Reading a nanobody interface through side-chain replacements

The target is a YCII-related domain-containing protein from Leptospira: MMKKYLFLSVGFEKPTQEIMQAWGKWFSSIKDRLADSGGHFAIGREVTRKGTIQLPLDLNSITGYIIVNAENMDQAEEIARNCPIITSLKIFEIMSAKG

The starting binder is a nanobody, numbered sequentially along its chain: QVQLVESGGGLVQAGGSLRLSCAASGIKLEFLHTAWYRQDPGKQRALVARIDMAGITEYDDSVKGRFTISRDNAKNTVHLQMNSLKPEDTAVYYCNAGLPLSASEYWGQGTQVTVSS

The predicted pose of the binder on its target:
Amino acid sequence: MMKKYLFLSVGFEKPTQEIMQAWGKWFSSIKDRLADSGGHFAIGREVTRKGTIQLPLDLNSITGYIIVNAENMDQAEEIARNCPIITSLKIFEIMSAKG
Amino acid sequence: QVQLVESGGGLVQAGGSLRLSCAASGIKLEFLHTAWYRQDPGKQRALVARIDMAGITEYDDSVKGRFTISRDNAKNTVHLQMNSLKPEDTAVYYCNAGLPLSASEYWGQGTQVTVSS
């Protein structure tokens, strides 16, 4: 019944101390749903047939990830809406061989 | 303001032990992923040990069984217990903390560890 959802953060916003406190509360509230407690990204590269591109860490960049267990996309989206970081999150269902 | 302040570095003979501490202010480390990195002259910082918000740890292969990362939520500190030190452990050690869904991270100023033969 539970599916895995990849949350990718896009962009960067310097959080205030109030946002950091709200972040801790939110993350604690979803702790039991975490399949992967994630991380922020540092150095990125994109490998193409024409060569390798250095990825910037800016407002258009993928800046971090977590993986969340949820029953469906609507539930995953509700979890994401409560996240106090207000830039954006891209949410993808991770396909399972068992479904 | 978030600040990370390392302490506990110094000179120690091979086989000895040191305990590094990182005290945080302006945020609770229990809400962050925290780590210790090392930097050798002319090289990029390399991960030594990491502890996530749930308390799950990860270690570089070269320090497994010798180093232990831990977090004290009451004191808002993270520690690196360094046992069976070797000369190749000589480096500047940095405390790092960051949010998993943000590019926001914080670094301490570093503490020198020197292991003599």

All structures and outcomes here are computed predictions, and real binding may differ.

1. Does replacing P with V at position 100, L with Y at 101 and A with L at 103, all in CDR3, leave binding intact? Prediction: no, it is severely impaired. In the starting design, our first baseline, P100 lies against target W23, F27, G38, G39 and I66, L101 nestles among target residues including W23, W26 and Y65, and A103 touches target F12. The variant has no reliable docked structure, and the blame cannot be divided.

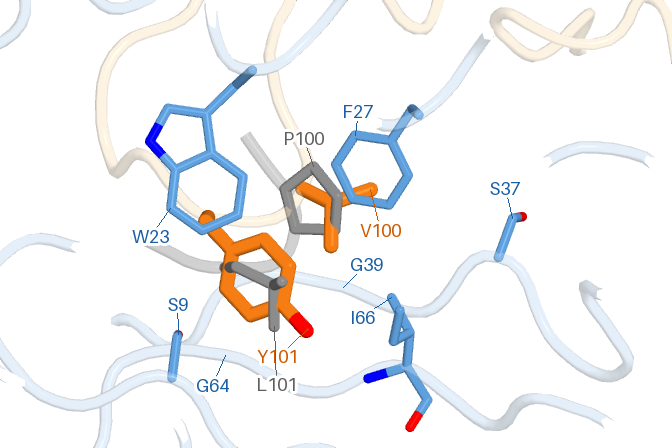
P to V at 100 and L to Y at 101 near target W23, F27 and I66, with old side chains gray, new ones orange and target residues blue. In every panel, a dashed line is a polar contact in that particular model; only those that persist from model to model count as bonds in the text.

2. Up, down or flat: binding after F to Y at position 31 (CDR1), A to V at 54 (CDR2) and L to D at 101? Prediction: sharply down. Binder F31 originally touches target G24, while A54 has no lasting partner. The model cannot place this variant with confidence. Burying a charge in the greasy pocket around L101 is a plausible cause, though it is not tested alone.

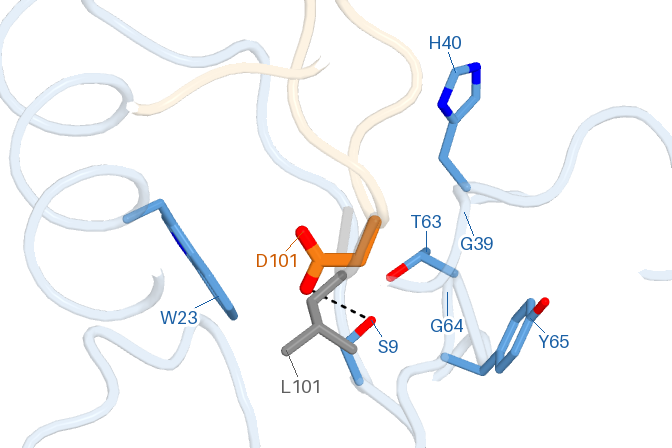
L to D at 101, with target S9, W23 and Y65.

3. Is the variant with L to F at position 99, in CDR3, a poorer binder than the baseline? Prediction: no, about equivalent. Leucine rests on target M20 and W23, and the ring extends along that helix to G24 and F27. However, the backbone hydrogen bond from 99 to target H40 disappears and contacts shift elsewhere, so gains and losses may cancel. The baseline stays.

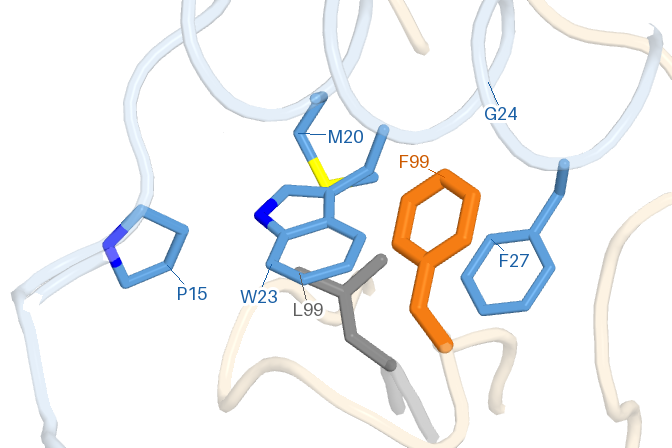
L to F at 99, with target M20, W23, G24 and F27.

4. How do G to N at position 26 and L to P at 32, both in CDR1, look for binding together with P to L at 100? Prediction: very poor, with binding deteriorating greatly. Binder G26 and L32 only graze the target, whereas P100 is central, making it the natural suspect. Proline at 32 could also distort its loop, and no dependable pose emerges to settle the matter.

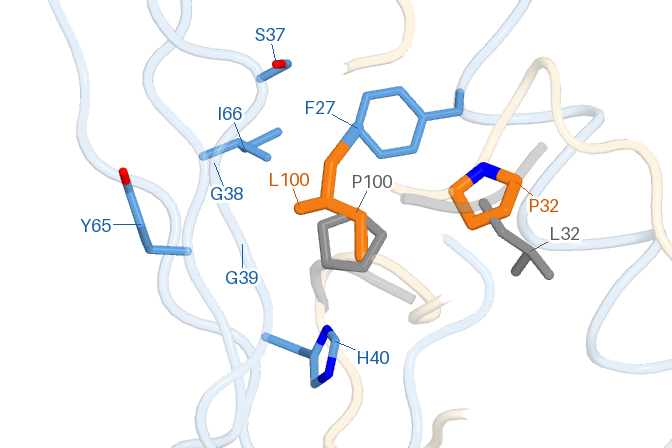
P to L at 100 and L to P at 32, with target F27, G38, G39 and H40.

5. Does L to N at position 99 help, hurt or do nothing? Prediction: it hurts binding. The variant's placement becomes uncertain. Asparagine is close to leucine in size but polar, so it is probably a poor cover for the hydrophobic target M20 and W23.

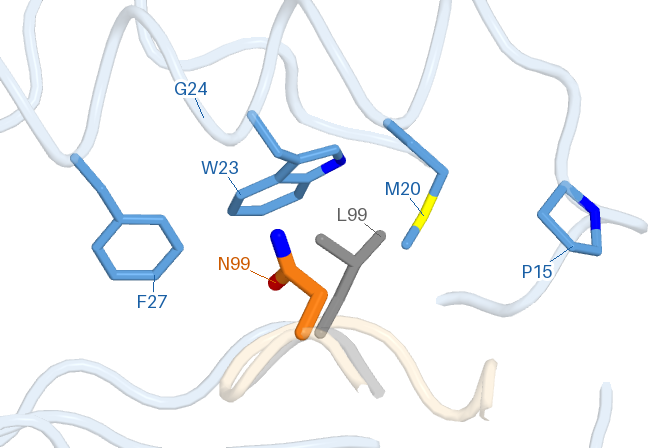
L to N at 99, with target M20 and W23.

6. Would P to M at position 100 disrupt binding? Prediction: yes, severely. No convincing complex forms, although methionine is also hydrophobic. Proline's compact ring restricts the backbone, and may hold CDR3 in the shape that fits over target G38 and G39 and hydrogen-bonds to the main chain of target H40.

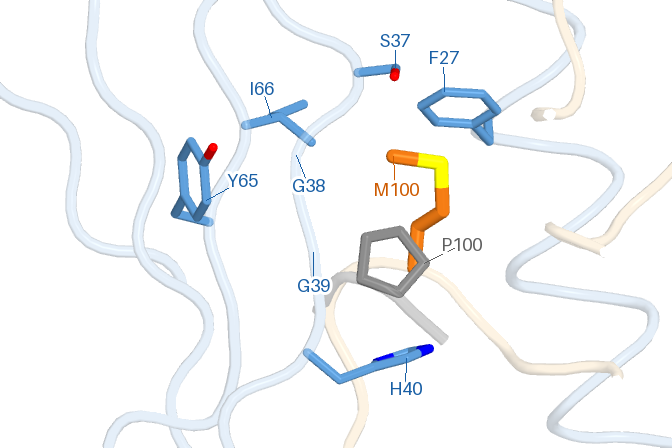
P to M at 100, with target G38, G39 and H40.

7. Does L to G at position 101 leave binding intact? Prediction: no, it impairs binding. Glycine removes the side chain that sits among target S9, W23, W26, Y65, I66 and L89, and the model finds no secure placement. An empty pocket and a looser loop are both likely costs.

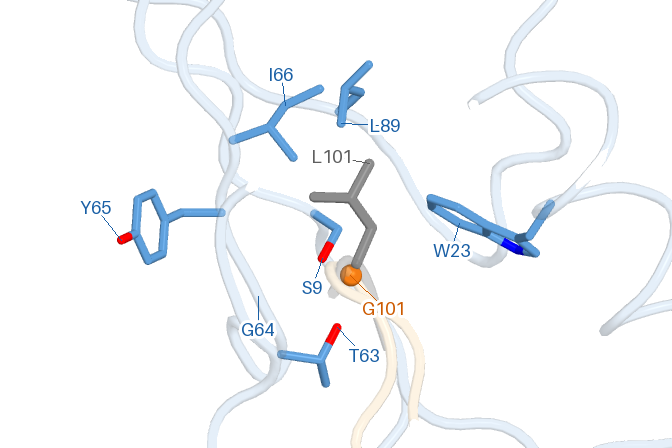
L to G at 101, with target W23, Y65, I66 and L89.

8. Does binding go up, down or stay flat after A to L at position 54? Prediction: up. Alanine makes no consistent contact, but leucine reaches L34 and S37 in a target loop. The longer side chain appears to bury additional hydrophobic surface. This variant becomes the baseline.

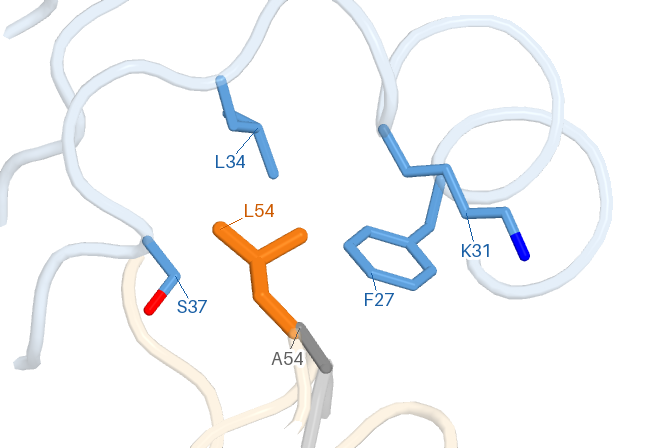
A to L at 54, with target L34 and S37.

9. Does F to N at position 31 make a poorer binder than this baseline? Prediction: no, a better one. Phenylalanine leans on target G24 and F27. Asparagine touches target G24 and S28 and hydrogen-bonds to the G24 backbone and to target K31. Nearby, the backbones of binder G26 and E30 gain bonds to target Q21 and K31, respectively. This more polar end of the helix seems to suit a small amide, and the replacement carries forward.

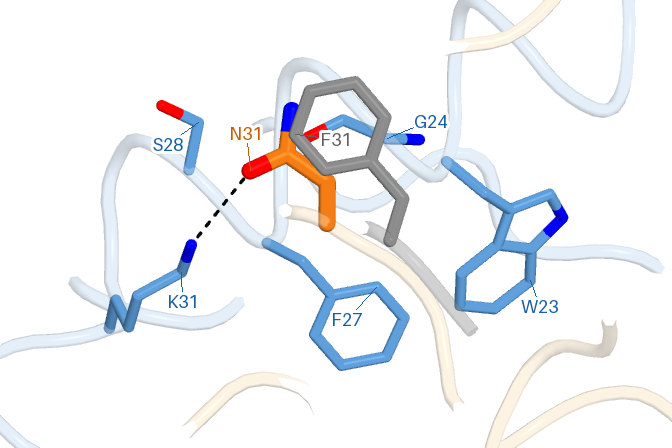
F to N at 31, with target G24, S28 and K31.

10. How does binding look with N to S at position 31, P to T at 100 and S to T at 102? Prediction: much worse. Serine trades the bond to target K31 for one to S28, and position 102 still touches target W23. Threonine at 100 bonds to the target S37 backbone but loses proline's contacts with target F27, I66 and Y65. Given variant 6, losing proline is the likeliest cause.

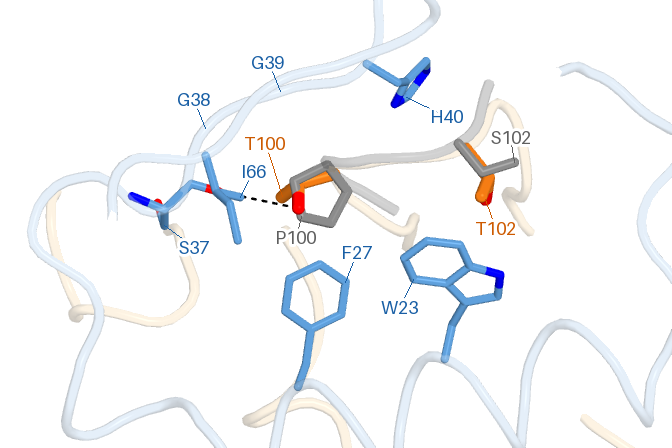
P to T at 100 and S to T at 102, with target W23, F27, S37 and I66.

11. Rate L to M at position 32, L to Y at 99 and Y to I at 106: helpful, harmful or neutral? Prediction: helpful for binding. Tyrosine at 99 covers target M20, W23, G24 and F27 and hydrogen-bonds to the backbone of M20 and G24, replacing a bond to H40. Binder M32 lets go of target M20, while I106 keeps M20 but loses target P15. Binder E30 gains a salt bridge to target K31, and S102 a hydrogen bond to target W23. Tyrosine's mix of ring and hydroxyl is an attractive explanation, but no replacement is isolated. All three enter the baseline.

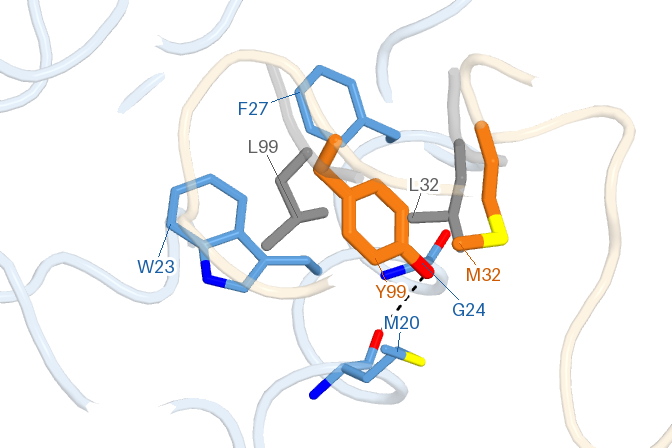
L to Y at 99 and L to M at 32, with target M20, W23, G24 and F27.

12. Would N to H at position 31, Y to N at 99 and S to G at 104 disrupt binding? Prediction: yes, it weakens. Histidine loses the hydrogen bond to target K31. Asparagine at 99 keeps target W23 and F27 but gives up M20 and G24, and glycine only brushes the M20 that serine rested on. Reduced coverage of the helix would echo variant 5, though any of these replacements may contribute.

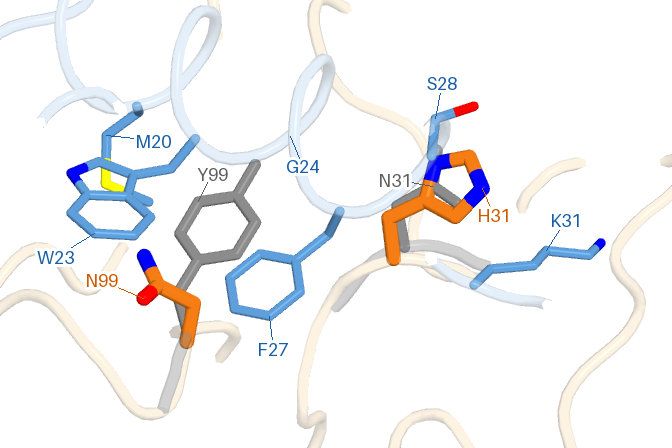
Y to N at 99 and N to H at 31, with target M20, G24 and K31.

13. Does the conservative L to V at position 101 leave binding intact? Prediction: no, it suffers. Valine keeps the backbone bond to target S9 and much of the pocket, but no longer reaches target W26 or G64. The salt bridge from binder E30 also goes. Apparently the pocket needs leucine's length as well as its hydrophobicity.

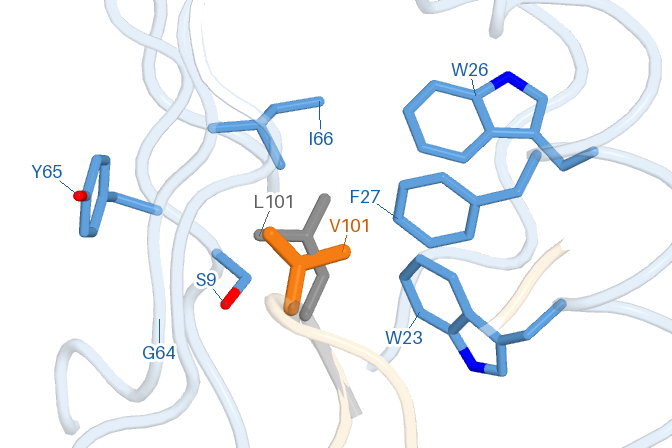
L to V at 101, with target S9, W26 and G64.

14. Up, down or flat: binding after N to H at position 31, Y to I at 99 and L to R at 101? Prediction: far down. Histidine again lacks the bond to target K31, and isoleucine loses tyrosine's bonds to the helix. Arginine leaves most of the pocket for target P84 and I86, and binder P100 loses its backbone pairing with target H40. The charged side chain may be pulling CDR3 out of position, although its share is unknown.

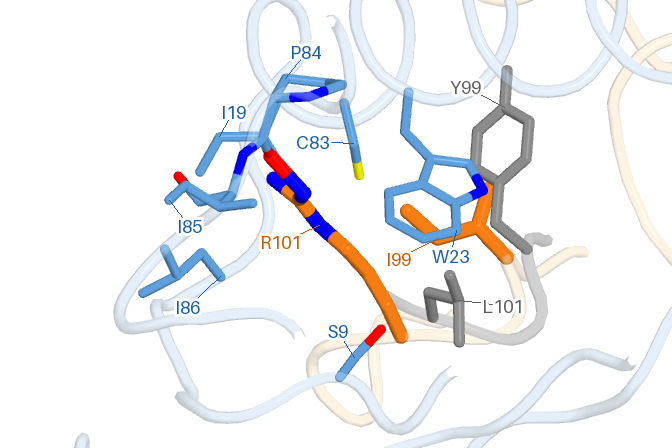
L to R at 101 and Y to I at 99, with target W23, P84 and I86.

15. Is the variant with M to D at position 53, in CDR2, a poorer binder than the baseline? Prediction: yes, far poorer. Methionine spans target F27, L34 and S37, whereas aspartate only hydrogen-bonds to S37. Binder H33 also loses a bond to that serine, and L54 slips off target L34. The new polar contact seems unable to repay the lost hydrophobic cover.

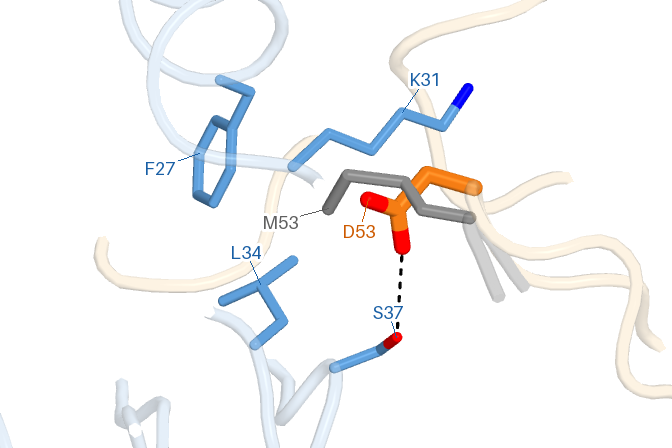
M to D at 53, with target F27, L34 and S37.

16. How does L to D at position 54 look for binding? Prediction: poor, as binding deteriorates. Aspartate exchanges leucine's contact with target L34 and S37 for a hydrogen bond to S37, while binder H33 loses one. Together with variant 8, this suggests that the site rewards a sizeable nonpolar side chain.

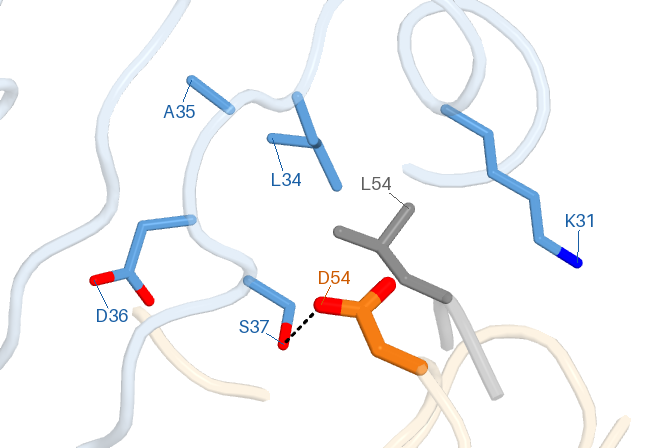
L to D at 54, with target L34 and S37.

17. Do Y to F at position 99, L to Q at 101 and S to G at 102 help, hurt or change nothing? Prediction: they hurt binding. Phenylalanine keeps tyrosine's packing without its hydrogen bonds. Glutamine bonds to target S9 and touches W23 but abandons the rest of the pocket, and glycine loses the bond to target W23. Each loss could matter, so the hydroxyl's own value remains open.

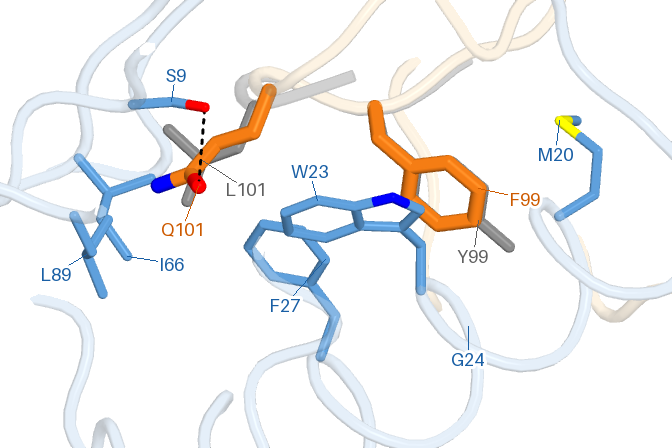
L to Q at 101 and Y to F at 99, with target S9, M20, W23 and I66.

18. Would G to Y at position 26 disrupt binding? Prediction: no, it looks essentially undisturbed. Both residues bond to target Q21 through their backbone, and the ring finds no partner, which probably explains the indifference. The baseline keeps glycine.

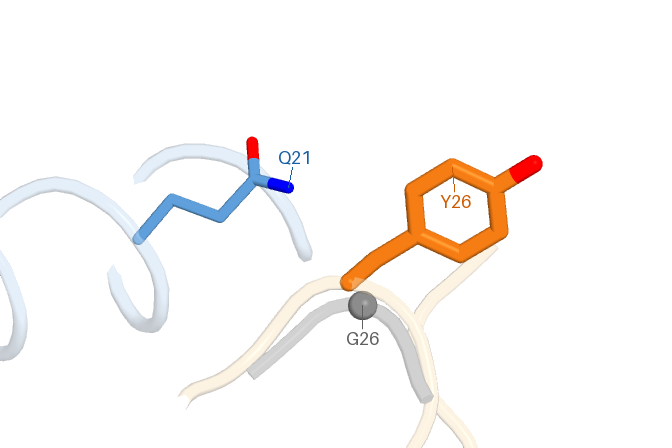
G to Y at 26, with target Q21.

19. Does P to L at position 100, on its own, leave binding intact? Prediction: no, it is greatly impaired. Leucine retains target G38, G39 and the backbone bond to H40, but loses F27, S37 and I66. Binder H33 and S102 lose hydrogen bonds too, suggesting that proline helps organize the wider interface.

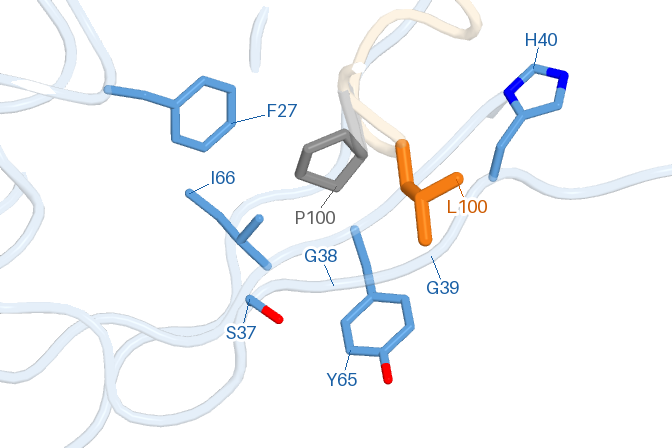
P to L at 100, with target F27, S37, H40 and I66.

The best design overall is variant 11, which carries F to N at 31, L to M at 32, A to L at 54, L to Y at 99 and Y to I at 106. It is predicted to bind far better than the start, with a confidently modelled interface.

Its sequence is: QVQLVESGGGLVQAGGSLRLSCAASGIKLENMHTAWYRQDPGKQRALVARIDMLGITEYDDSVKGRFTISRDNAKNTVHLQMNSLKPEDTAVYYCNAGYPLSASEIWGQGTQVTVSS

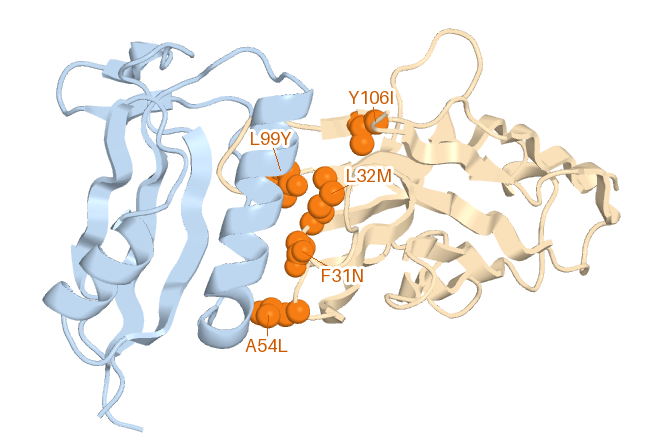
The final complex, with the target pale blue, the binder pale orange and side chains that differ from the start as orange spheres.

What does this target want from a binder? The predictions favor a CDR3 core with proline at 100, lying over target G38 and G39, and leucine at 101, filling the pocket lined by target W23, W26, Y65 and I66. At 99 they favor a large hydrophobic residue against the target helix from M20 to F27, with tyrosine in the best design. In CDR2 they favor nonpolar methionine at 53 and leucine at 54 against target L34, beside the hydrogen bonds from binder H33 and D52 to target S37. In CDR1 they prefer asparagine to phenylalanine at 31, facing target S28 and K31.

The predictions argue against replacing P100, shortening L101 or making it polar or charged, and putting asparagine at 99 or aspartate at 53 or 54. Bulk at 26 brings no expected gain, and a hydrogen bond bought at the price of hydrophobic packing in CDR2 is predicted to be a poor trade.